Changing a minibinder against the YvlB N-terminal domain-containing protein from Thermanaerothrix

Target sequence: MDAIREERLRVLEMVAQGLITAEEGARLIEALERPTPAVPAPSPASPAESGPRWLRVRVTELASGRTRVNVRLPVSVLEAGARIGARFAPGMGENERAQILRAVRAGTYGPILEVVDAEEGERVEIFLE
Starting binder, the first reference: MTLSEFFEEELENASPEIAPKIYLGYRLAKIAEEAEPSPETKELLKEAYKRFMIIVFGLLGISEEEIEKLDDEEMDEFIEAFEEALQ

This is the structural model for those sequences.
């Protein structure tokens, strides 16, 4: 069980460094104390090129051009949010959400919108891939 | 692919600012996937999905509070949509 102790130490180190919150660290430590690992069934490799479309969100620093965030979310999850309703109205405004949903429904690829946040010094790029 | 495999791909491209949060979700997913299915492991998977959605929806301007307010049915709908995409 040395691996579980090692993982606890890594989580505590991340909390101490401020990389995750204490609450996040406690959740991970609690999860580590639960089930004994079973040998997982191998997952088949999926051919990715024919898969669903993804919404990519990239945040870059205006001054340096350095990427701060580069994540993707399945289009199907965005569509689920639209079905759940207006309480998922974003802080970036309803027009930006409509642009995203319109691009998704049109079946396009590539850039959808770019938002420059001068107060945070960031550029947010949203595109379909 | 599995959720943990998806997070591995996201970690390959992750910046230092986001990588620890993706790693947290990755570990929750990995623990749940390696364990025998149970109500507890399903909750770990839900937590992993929820934490990642908080990251991305936050970038789209949706507050963490709005995601925390989702009931079980709504959360399951998001998760099913995500899982379908991972197939």
């Amino acid at each position: 069980m040395d691996a579980i102790r090692e993982e606890r130490l890594r989580v505590l180190e991340m909390v101490a460094q401020g990389l995750i919150t204490a609450e996040e660290g406690a959740r991970l430590i609690e999860a580590l104390e639960r089930p004994t690992p079973a040998v997982p069934a191998p997952s088949p490799a999926s051919p990715a090129e024919s898969g669903p479309r993804w919404l990519r969100v990239r945040v870059t620093e205006l001054a340096s051009g350095r990427t701060r965030v580069n994540v993707r979310l399945p289009v199907s999850v965005l569509e689920a949010g639209a079905r759940i309703g207006a309480r998922f109205a974003p802080g970036m405004g309803e027009n930006e959400r409509a642009q995203i949903l319109r691009a998704v429904r049109a079946g396009t690829y590539g850039p959808i919108l770019e938002v420059v946040d001068a107060e945070e010094g960031e550029r947010v790029e949203i595109f379909l891939e | 692919m599995t959720l943990s495999e998806f997070f591995e791909e996201e970690l390959e491209n992750a910046s230092p600012e986001i990588a620890p949060k993706i790693y947290l979700g990755y570990r929750l997913a990995k623990i749940a996937e390696e364990a025998e299915p149970s109500p507890e492991t399903k909750e770990l998977l839900k937590e992993a999905y929820k934490r990642f959605m908080i990251i991305v929806f936050g970038l789209l301007g949706i507050s963490e509070e709005e995601i925390e307010k989702l009931d079980d049915e709504e959360m399951d709908e998001f998760i099913e949509a995500f899982e379908e995409a991972l197939q």

Every structure and binding result described here was computed by a structure prediction model; none was measured in the laboratory.

1. The first mutant, E10D/A35P/L70E, altered three binder positions. In helix 1, E10 formed a salt bridge with target R72, packed against it and hydrogen-bonded to its backbone. A35, in a loop, had no steady target contact, while loop residue L70 packed on target I84 and F88. The combination was predicted to be very harmful, so the reference stayed unchanged. No reliable binding pose emerged, so new contacts cannot be read. One plausible cause is L70E, which put a charge where a greasy side chain had met I84 and F88, but the three mutations were not separated.

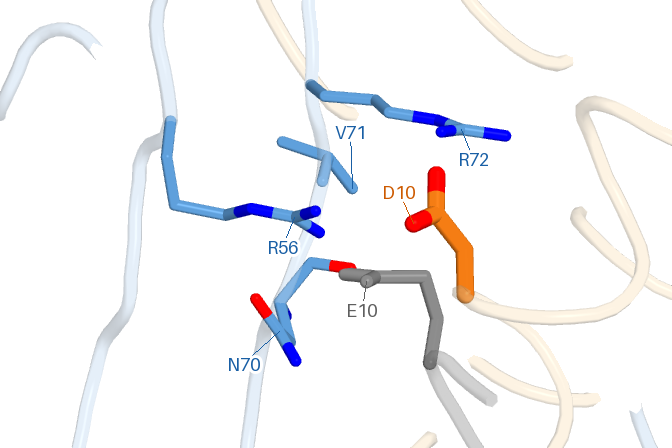
E10D near target R56, N70, V71 and R72, with the old side chain in gray, the new one in orange and target residues in blue. These views use one predicted model apiece and draw its polar contacts as dashes; some don't hold up in repeat predictions, and the text doesn't count them.

2. F57Y/L59A changed two helix 3 residues. F57 packed on target L73 and V77, and L59 on target V57 and V69. Predicted affinity was essentially unchanged, and the reference was kept. The pose shifted: Y57 and A59 made only slight contacts, and binder F52 lost its packing on R72 and L73. Meanwhile, binder I18 reached V69, L60 moved from L55 to V57, and E17 gained a salt bridge with R68. These gains may have offset the losses.

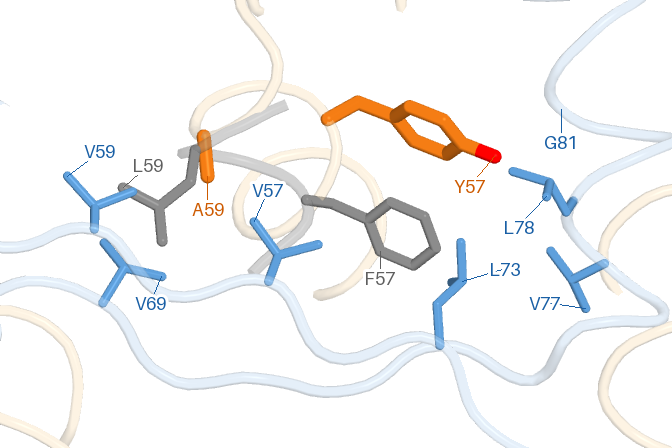
F57Y and L59A beside target V57, V59, V69, L73, V77, L78 and G81.

3. Y23L/E77W paired a helix 2 mutation with one in helix 5. Y23 had no steady target contact; E77 formed a salt bridge with target R83. The mutant was predicted to bind worse than the reference, which remained in place. L23 did pack on target A31 and L32, but W77 only brushed R83. Losing the charge pairing at position 77 is a likely reason, since tryptophan is uncharged.

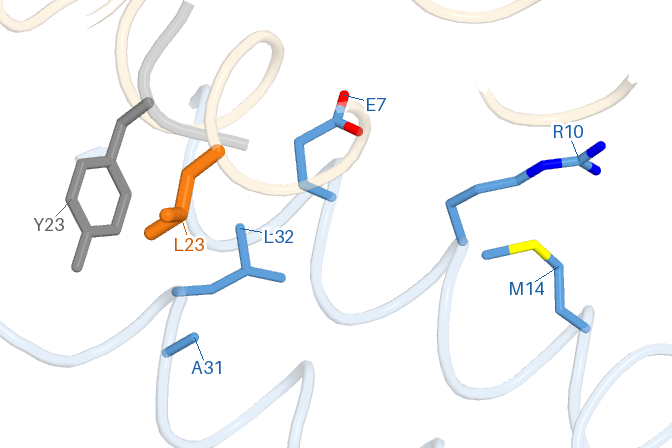
Y23L near target E7, R10, M14, A31 and L32.

4. F52Y/K69S joined a helix 3 mutation to one in helix 4. F52 packed on target R72 and L73, while K69 made slight contact with target R87. This pair was predicted to be harmless, neither raising nor lowering affinity noticeably, and was not carried forward. Y52 still packed on R72 and its side chain gained a hydrogen bond to the R72 backbone, but contact with L73 was lost. S69 touched R87 as lightly as the lysine had. The polar gain may have balanced the lost greasy contact.

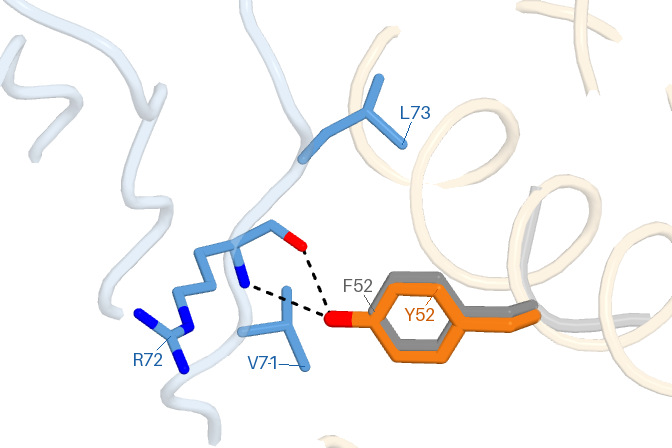
F52Y near target V71, R72 and L73.

5. T41V/L60V/K69V altered two helix 3 positions and one in helix 4. T41 had no steady target contact, L60 packed on target L55, and K69 lightly touched R87. The modelled interface deteriorated, leaving the reference as it was. V60 lost L55 and had only marginal contact with M92; V41 and V69 had no steady contacts. Binder F52 and F78 also lost some packing. Valine's smaller size at position 60 probably contributed, though the mutations came together.

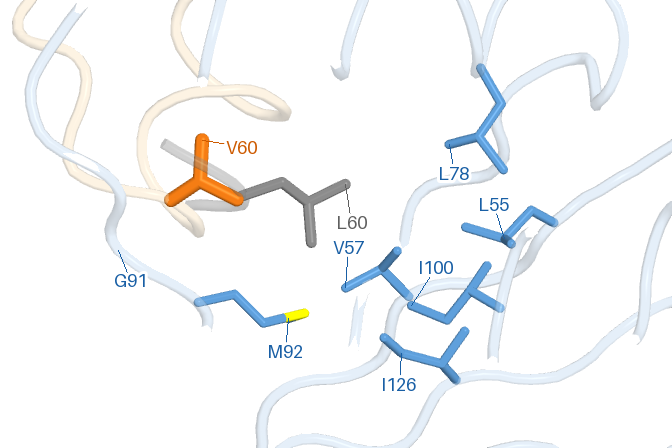
L60V near target L55, V57, L78, G91, M92, I100 and I126.

6. R27E/A85M changed helices 2 and 5. Binder R27 packed on target L28, and A85 on target P52 and P74. The mutant was predicted to diminish binding, and the reference did not change. Yet E27 kept L28 and formed a salt bridge with the target's own R27, while M85 packed on R53, P74 and S76. Binder F52 lost L73, but other contacts appeared, including a salt bridge between binder K21 and target E7. The contacts do not explain the decline.

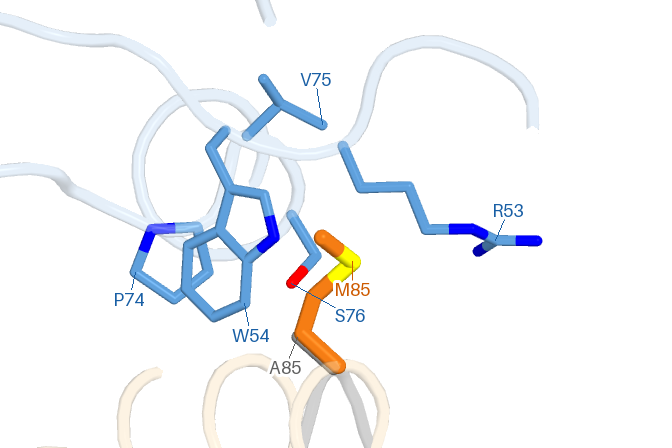
A85M near target R53, W54, P74, V75 and S76, with the old binder laid onto the new pose.

7. L28E/L60F changed helix 2 and helix 3. Binder L28 had no steady target contact; L60 packed on target L55. Predicted affinity decreased, so neither mutation was retained. E28 still lacked a steady contact, whereas F60 packed on L55, V57 and L73. The pose shifted, and binder E10 lost its hydrogen bond to the R72 backbone, while binder R27 lost L28. The larger ring at position 60 may have been accommodated only at the expense of contacts elsewhere.

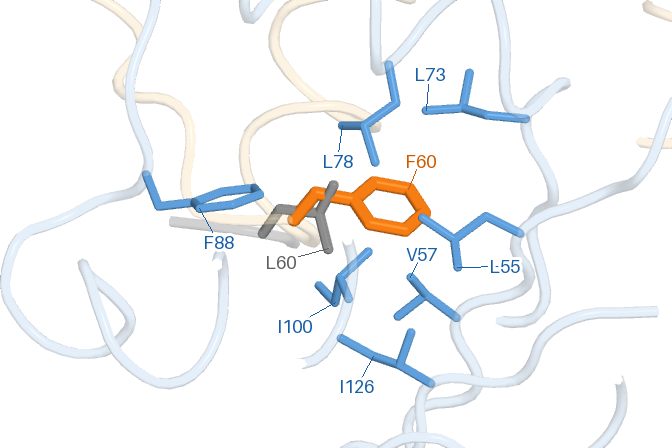
L60F near target L55, V57, L73, L78, F88, I100 and I126.

8. E17Y/G61Q/A85F changed two loop residues and one in helix 5. E17 packed on target R68 but sat near the like-charged target E61. G61 touched G91 and M92 slightly, and A85 packed on P52 and P74. The triple mutant was predicted to bind far worse, and the reference stood. Y17 kept R68, Q61 just touched M92, and F85 packed on R53, W54 and P74. With so much contact preserved, the modelled interface gives no clear reason for the large loss.

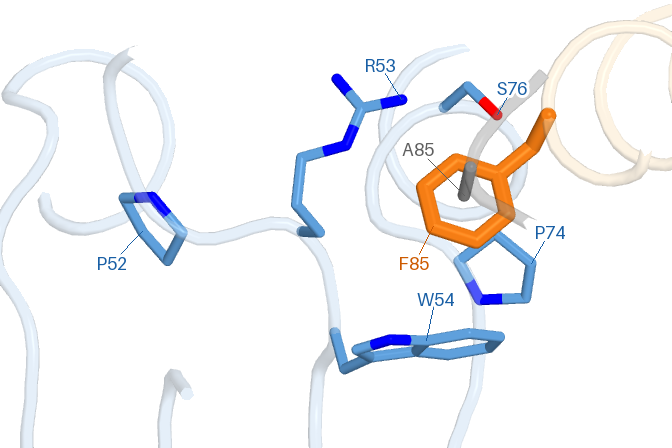
A85F near target P52, R53, W54, P74 and S76.

9. F52I/E74K changed helices 3 and 5. F52 packed on target R72 and L73; E74 packed on target I84 and formed a salt bridge with R87. The modelled interface deteriorated severely, and the reference was retained. I52 had no steady target contact, and K74 kept only I84. The pose shifted, weakening packing by binder F57, L59 and L60. Replacing a negative charge with a positive one near R87 is a likely cost, alongside the loss of the aromatic ring at position 52.

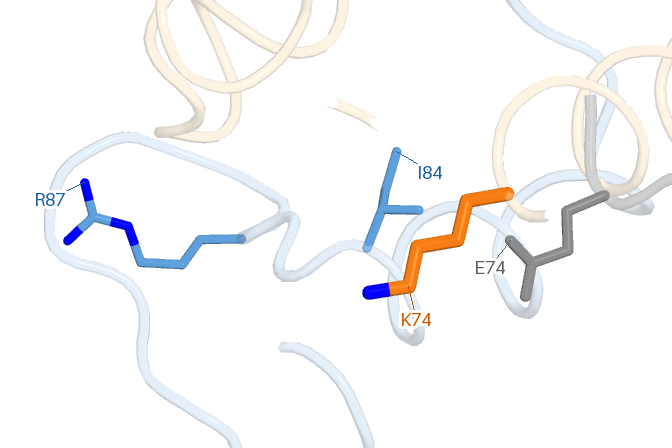
E74K near target I84 and R87.

10. L59A/E66A/K69S combined a helix 3 mutation with two in helix 4. L59 packed on target V57 and V69, E66 lightly touched R87 and F88, and K69 touched R87. This mutant was predicted to bind better and became the new reference, carrying all three mutations forward. A59 and A66 made only slight contacts, but S69 formed a hydrogen bond to R87. Binder I18 gained V69 and L60 gained V57, though F52 lost L73. Removing the lysine's positive charge near R87 may have helped; the contributions remain unseparated.

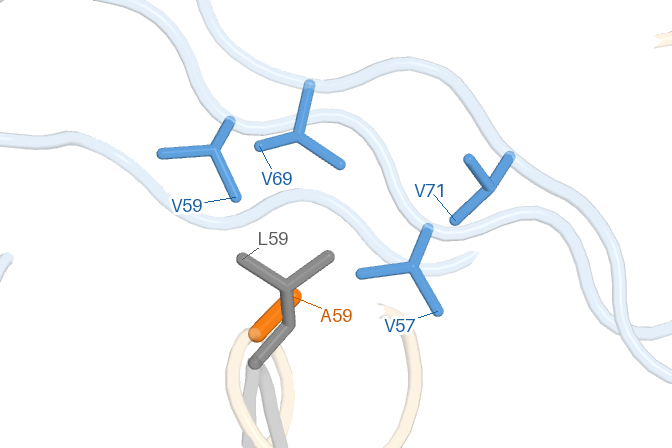
L59A near target V57, V59, V69 and V71.

11. N13Y/E74W changed helices 1 and 5 of the updated reference. N13 lightly touched target N70, while E74 packed on I84 and formed a salt bridge with R87. The result was a predicted decrease in affinity, so the reference was unchanged. Y13 packed on P42, and W74 on I84 and F88. The pose shifted, and binder F57 lost V77. The added aromatic contact apparently did not make up for losing the charge pairing with R87.

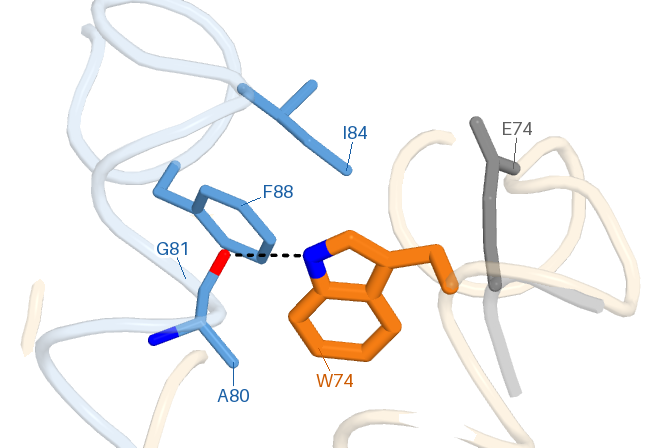
E74W near target A80, G81, I84 and F88, with the old binder laid onto the new pose.

12. S15G/L28R/I62V changed two loop residues and one in helix 2. S15 packed on target R68 and its side chain hydrogen-bonded to the R68 backbone. L28 had no steady target contact, and I62 packed on F88. The mutant was predicted to be strongly harmful and was not carried forward. G15 lost its steady contact, R28 made slight contact with M14, and V62 kept F88. The pose shifted, and binder F52 lost V71. The charge of R28 near greasy M14 may have been unfavorable, but this combination cannot assign the loss.

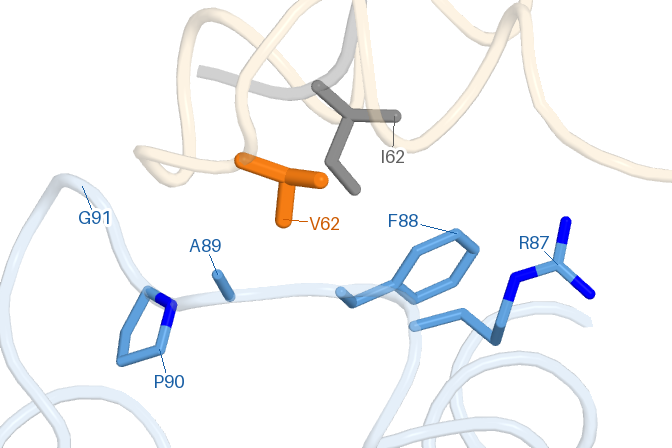
I62V near target R87, F88, A89, P90 and G91.

13. F6I/R27V changed helices 1 and 2. F6 packed on target W54 and R72; binder R27 had no steady target contact in this reference. Binding was predicted to be greatly diminished, and the reference remained. The model offered no trustworthy pose from which to read new contacts. Loss of the aromatic ring facing W54 and R72 is a reasonable suspect, although R27V was present too.

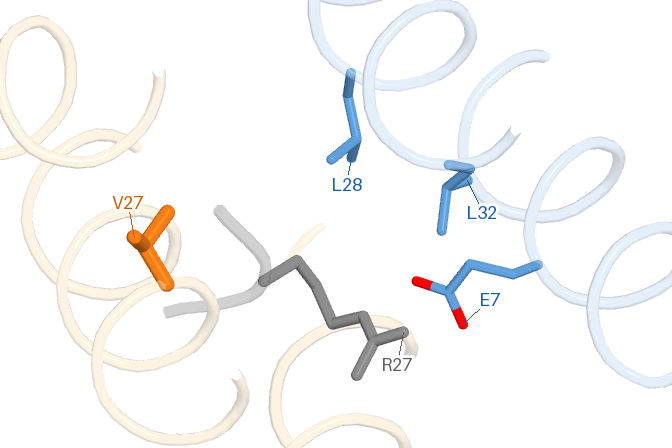
R27V near target E7, L28 and L32, with the mutant laid onto the earlier design's pose.

14. V56A/I62V changed a helix 3 residue and a loop residue. V56 packed on target V71 and L73, and I62 on F88. Together they were predicted to be helpful, giving a new reference that carried both. A56 kept L73 but lost V71, while V62 kept F88. Binder L60 gained packing on P90 and a backbone-to-backbone hydrogen bond with G91, and A66 packed on R87. The smaller side chains may have allowed a closer fit, but neither mutation was isolated.

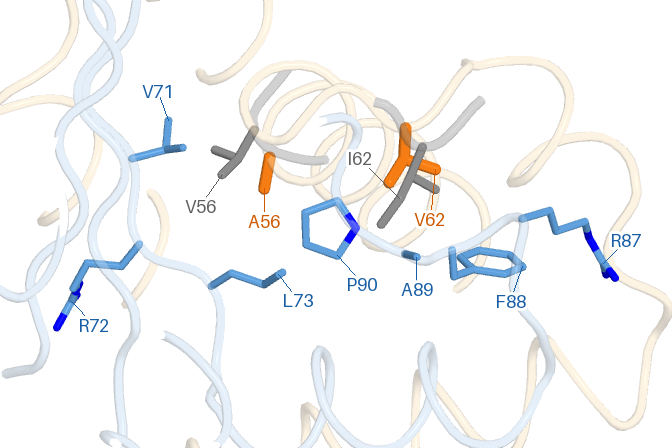
V56A and I62V near target V71, R72, L73, R87, F88, A89 and P90.

15. G61F/L70V changed two loop positions. G61 lightly touched target G91, and L70 packed on F88. The mutant was predicted to bind worse than the reference, which was kept. F61 packed on M92, but V70 exchanged F88 for I84. Binder F57 lost V77 and A59 lost V57, while F52 exchanged R72 for L73. Phenylalanine's bulk at the glycine position may have disturbed the surrounding packing.

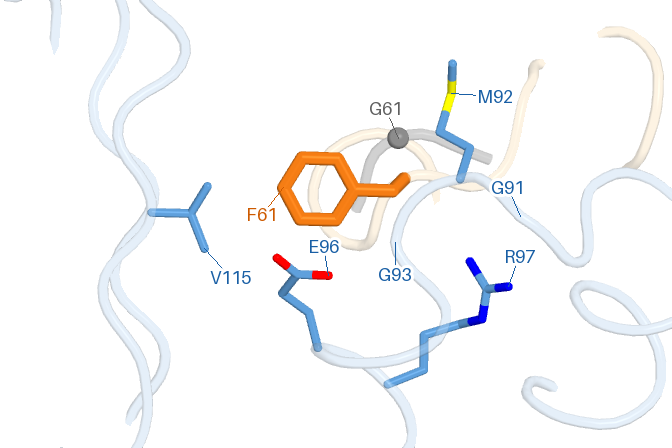
G61F near target G91, M92, G93, E96, R97 and V115.

16. S15G/F52Y changed a loop residue and a helix 3 residue. S15 packed on target R68 and hydrogen-bonded to its backbone; F52 packed on V71 and R72. Predicted affinity increased, and the mutant became the reference with both mutations included. G15 touched T67 and R68 only lightly, while Y52's side chain hydrogen-bonded to the R72 backbone. The pose shifted: binder E10 gained a salt bridge with R56, and N13 a hydrogen bond from its backbone to N70, although E74 lost its salt bridge with R87. Tyrosine's added polar group may have helped, but the pair was not separated.

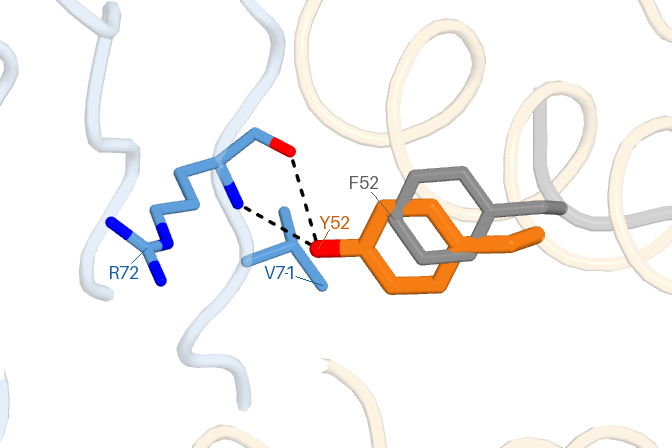
F52Y near target V71 and R72.

17. G15A/F57N changed the same loop position and a helix 3 residue. G15 lightly touched T67 and R68; F57 packed on target L73, V77 and F88. The modelled interface became worse, and the reference was unchanged. A15 packed on T67 and R68, and binder E74 regained its salt bridge with R87. However, N57 kept only L73, and L60 lost P90. Putting a polar side chain among greasy target residues is a likely reason.

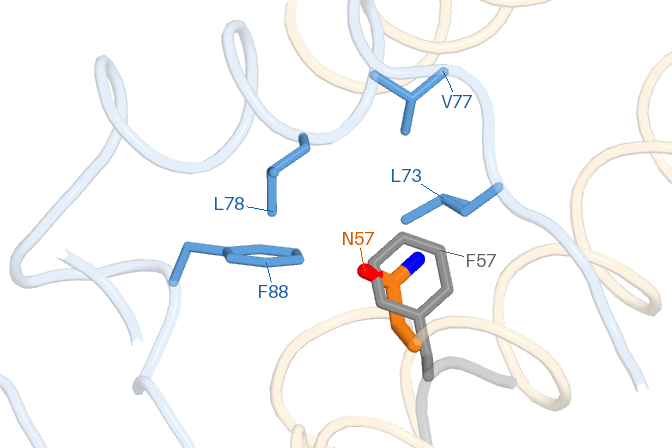
F57N near target L73, V77, L78 and F88.

The best design overall was the mutant from paragraph 16, predicted to bind far better than the starting binder. It carries S15G, F52Y, V56A, L59A, I62V, E66A and K69S.

Final binder: MTLSEFFEEELENAGPEIAPKIYLGYRLAKIAEEAEPSPETKELLKEAYKRYMIIAFGALGVSEEAIESLDDEEMDEFIEAFEEALQ

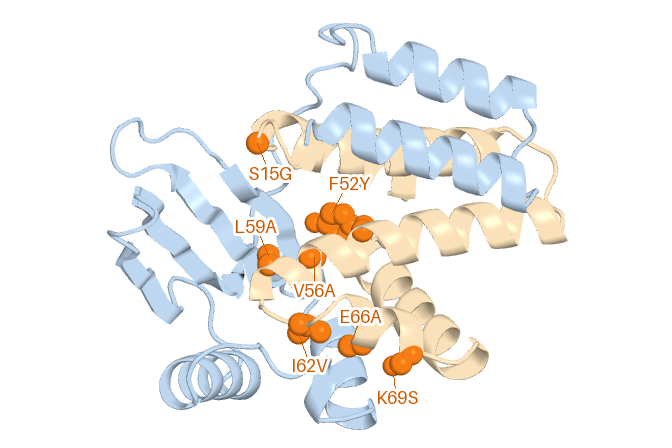
The whole final complex, with the target in pale blue, the binder in pale orange and side chains that differ from the start as orange spheres.

The predictions favor a binder that covers the target's greasy surface while pairing with its arginines. Binder F57 and F78 supply aromatic packing around V77 and F88, with L60 and L70 adding greasy contacts nearby. At 57, tyrosine was tolerated in one pair, while asparagine accompanied a loss. F6 meets W54 and R72, and its replacement is best avoided, though it was tested only alongside R27V. At 60, leucine is favored over both valine and phenylalanine, though each was tested in combination.

Acidic side chains suit E9 and E10 near R72, and E77 near R83. At 74, both lysine and tryptophan came with losses, so glutamate is the safer choice, even though its salt bridge is absent from the final model. Tyrosine at 52 can combine aromatic character with a hydrogen bond to the R72 backbone; isoleucine there accompanied a large loss.

Small side chains appear acceptable at 56, 59 and 66, and serine at 69 can hydrogen-bond to R87. S15G and I62V appeared in both a much weaker mutant and improved ones, so their effects depend on context or partners. Large replacements at 61 and 85 are best avoided, as is a charge at 70, but these cautions also come from combined mutations. More contact alone did not reliably mean stronger predicted binding.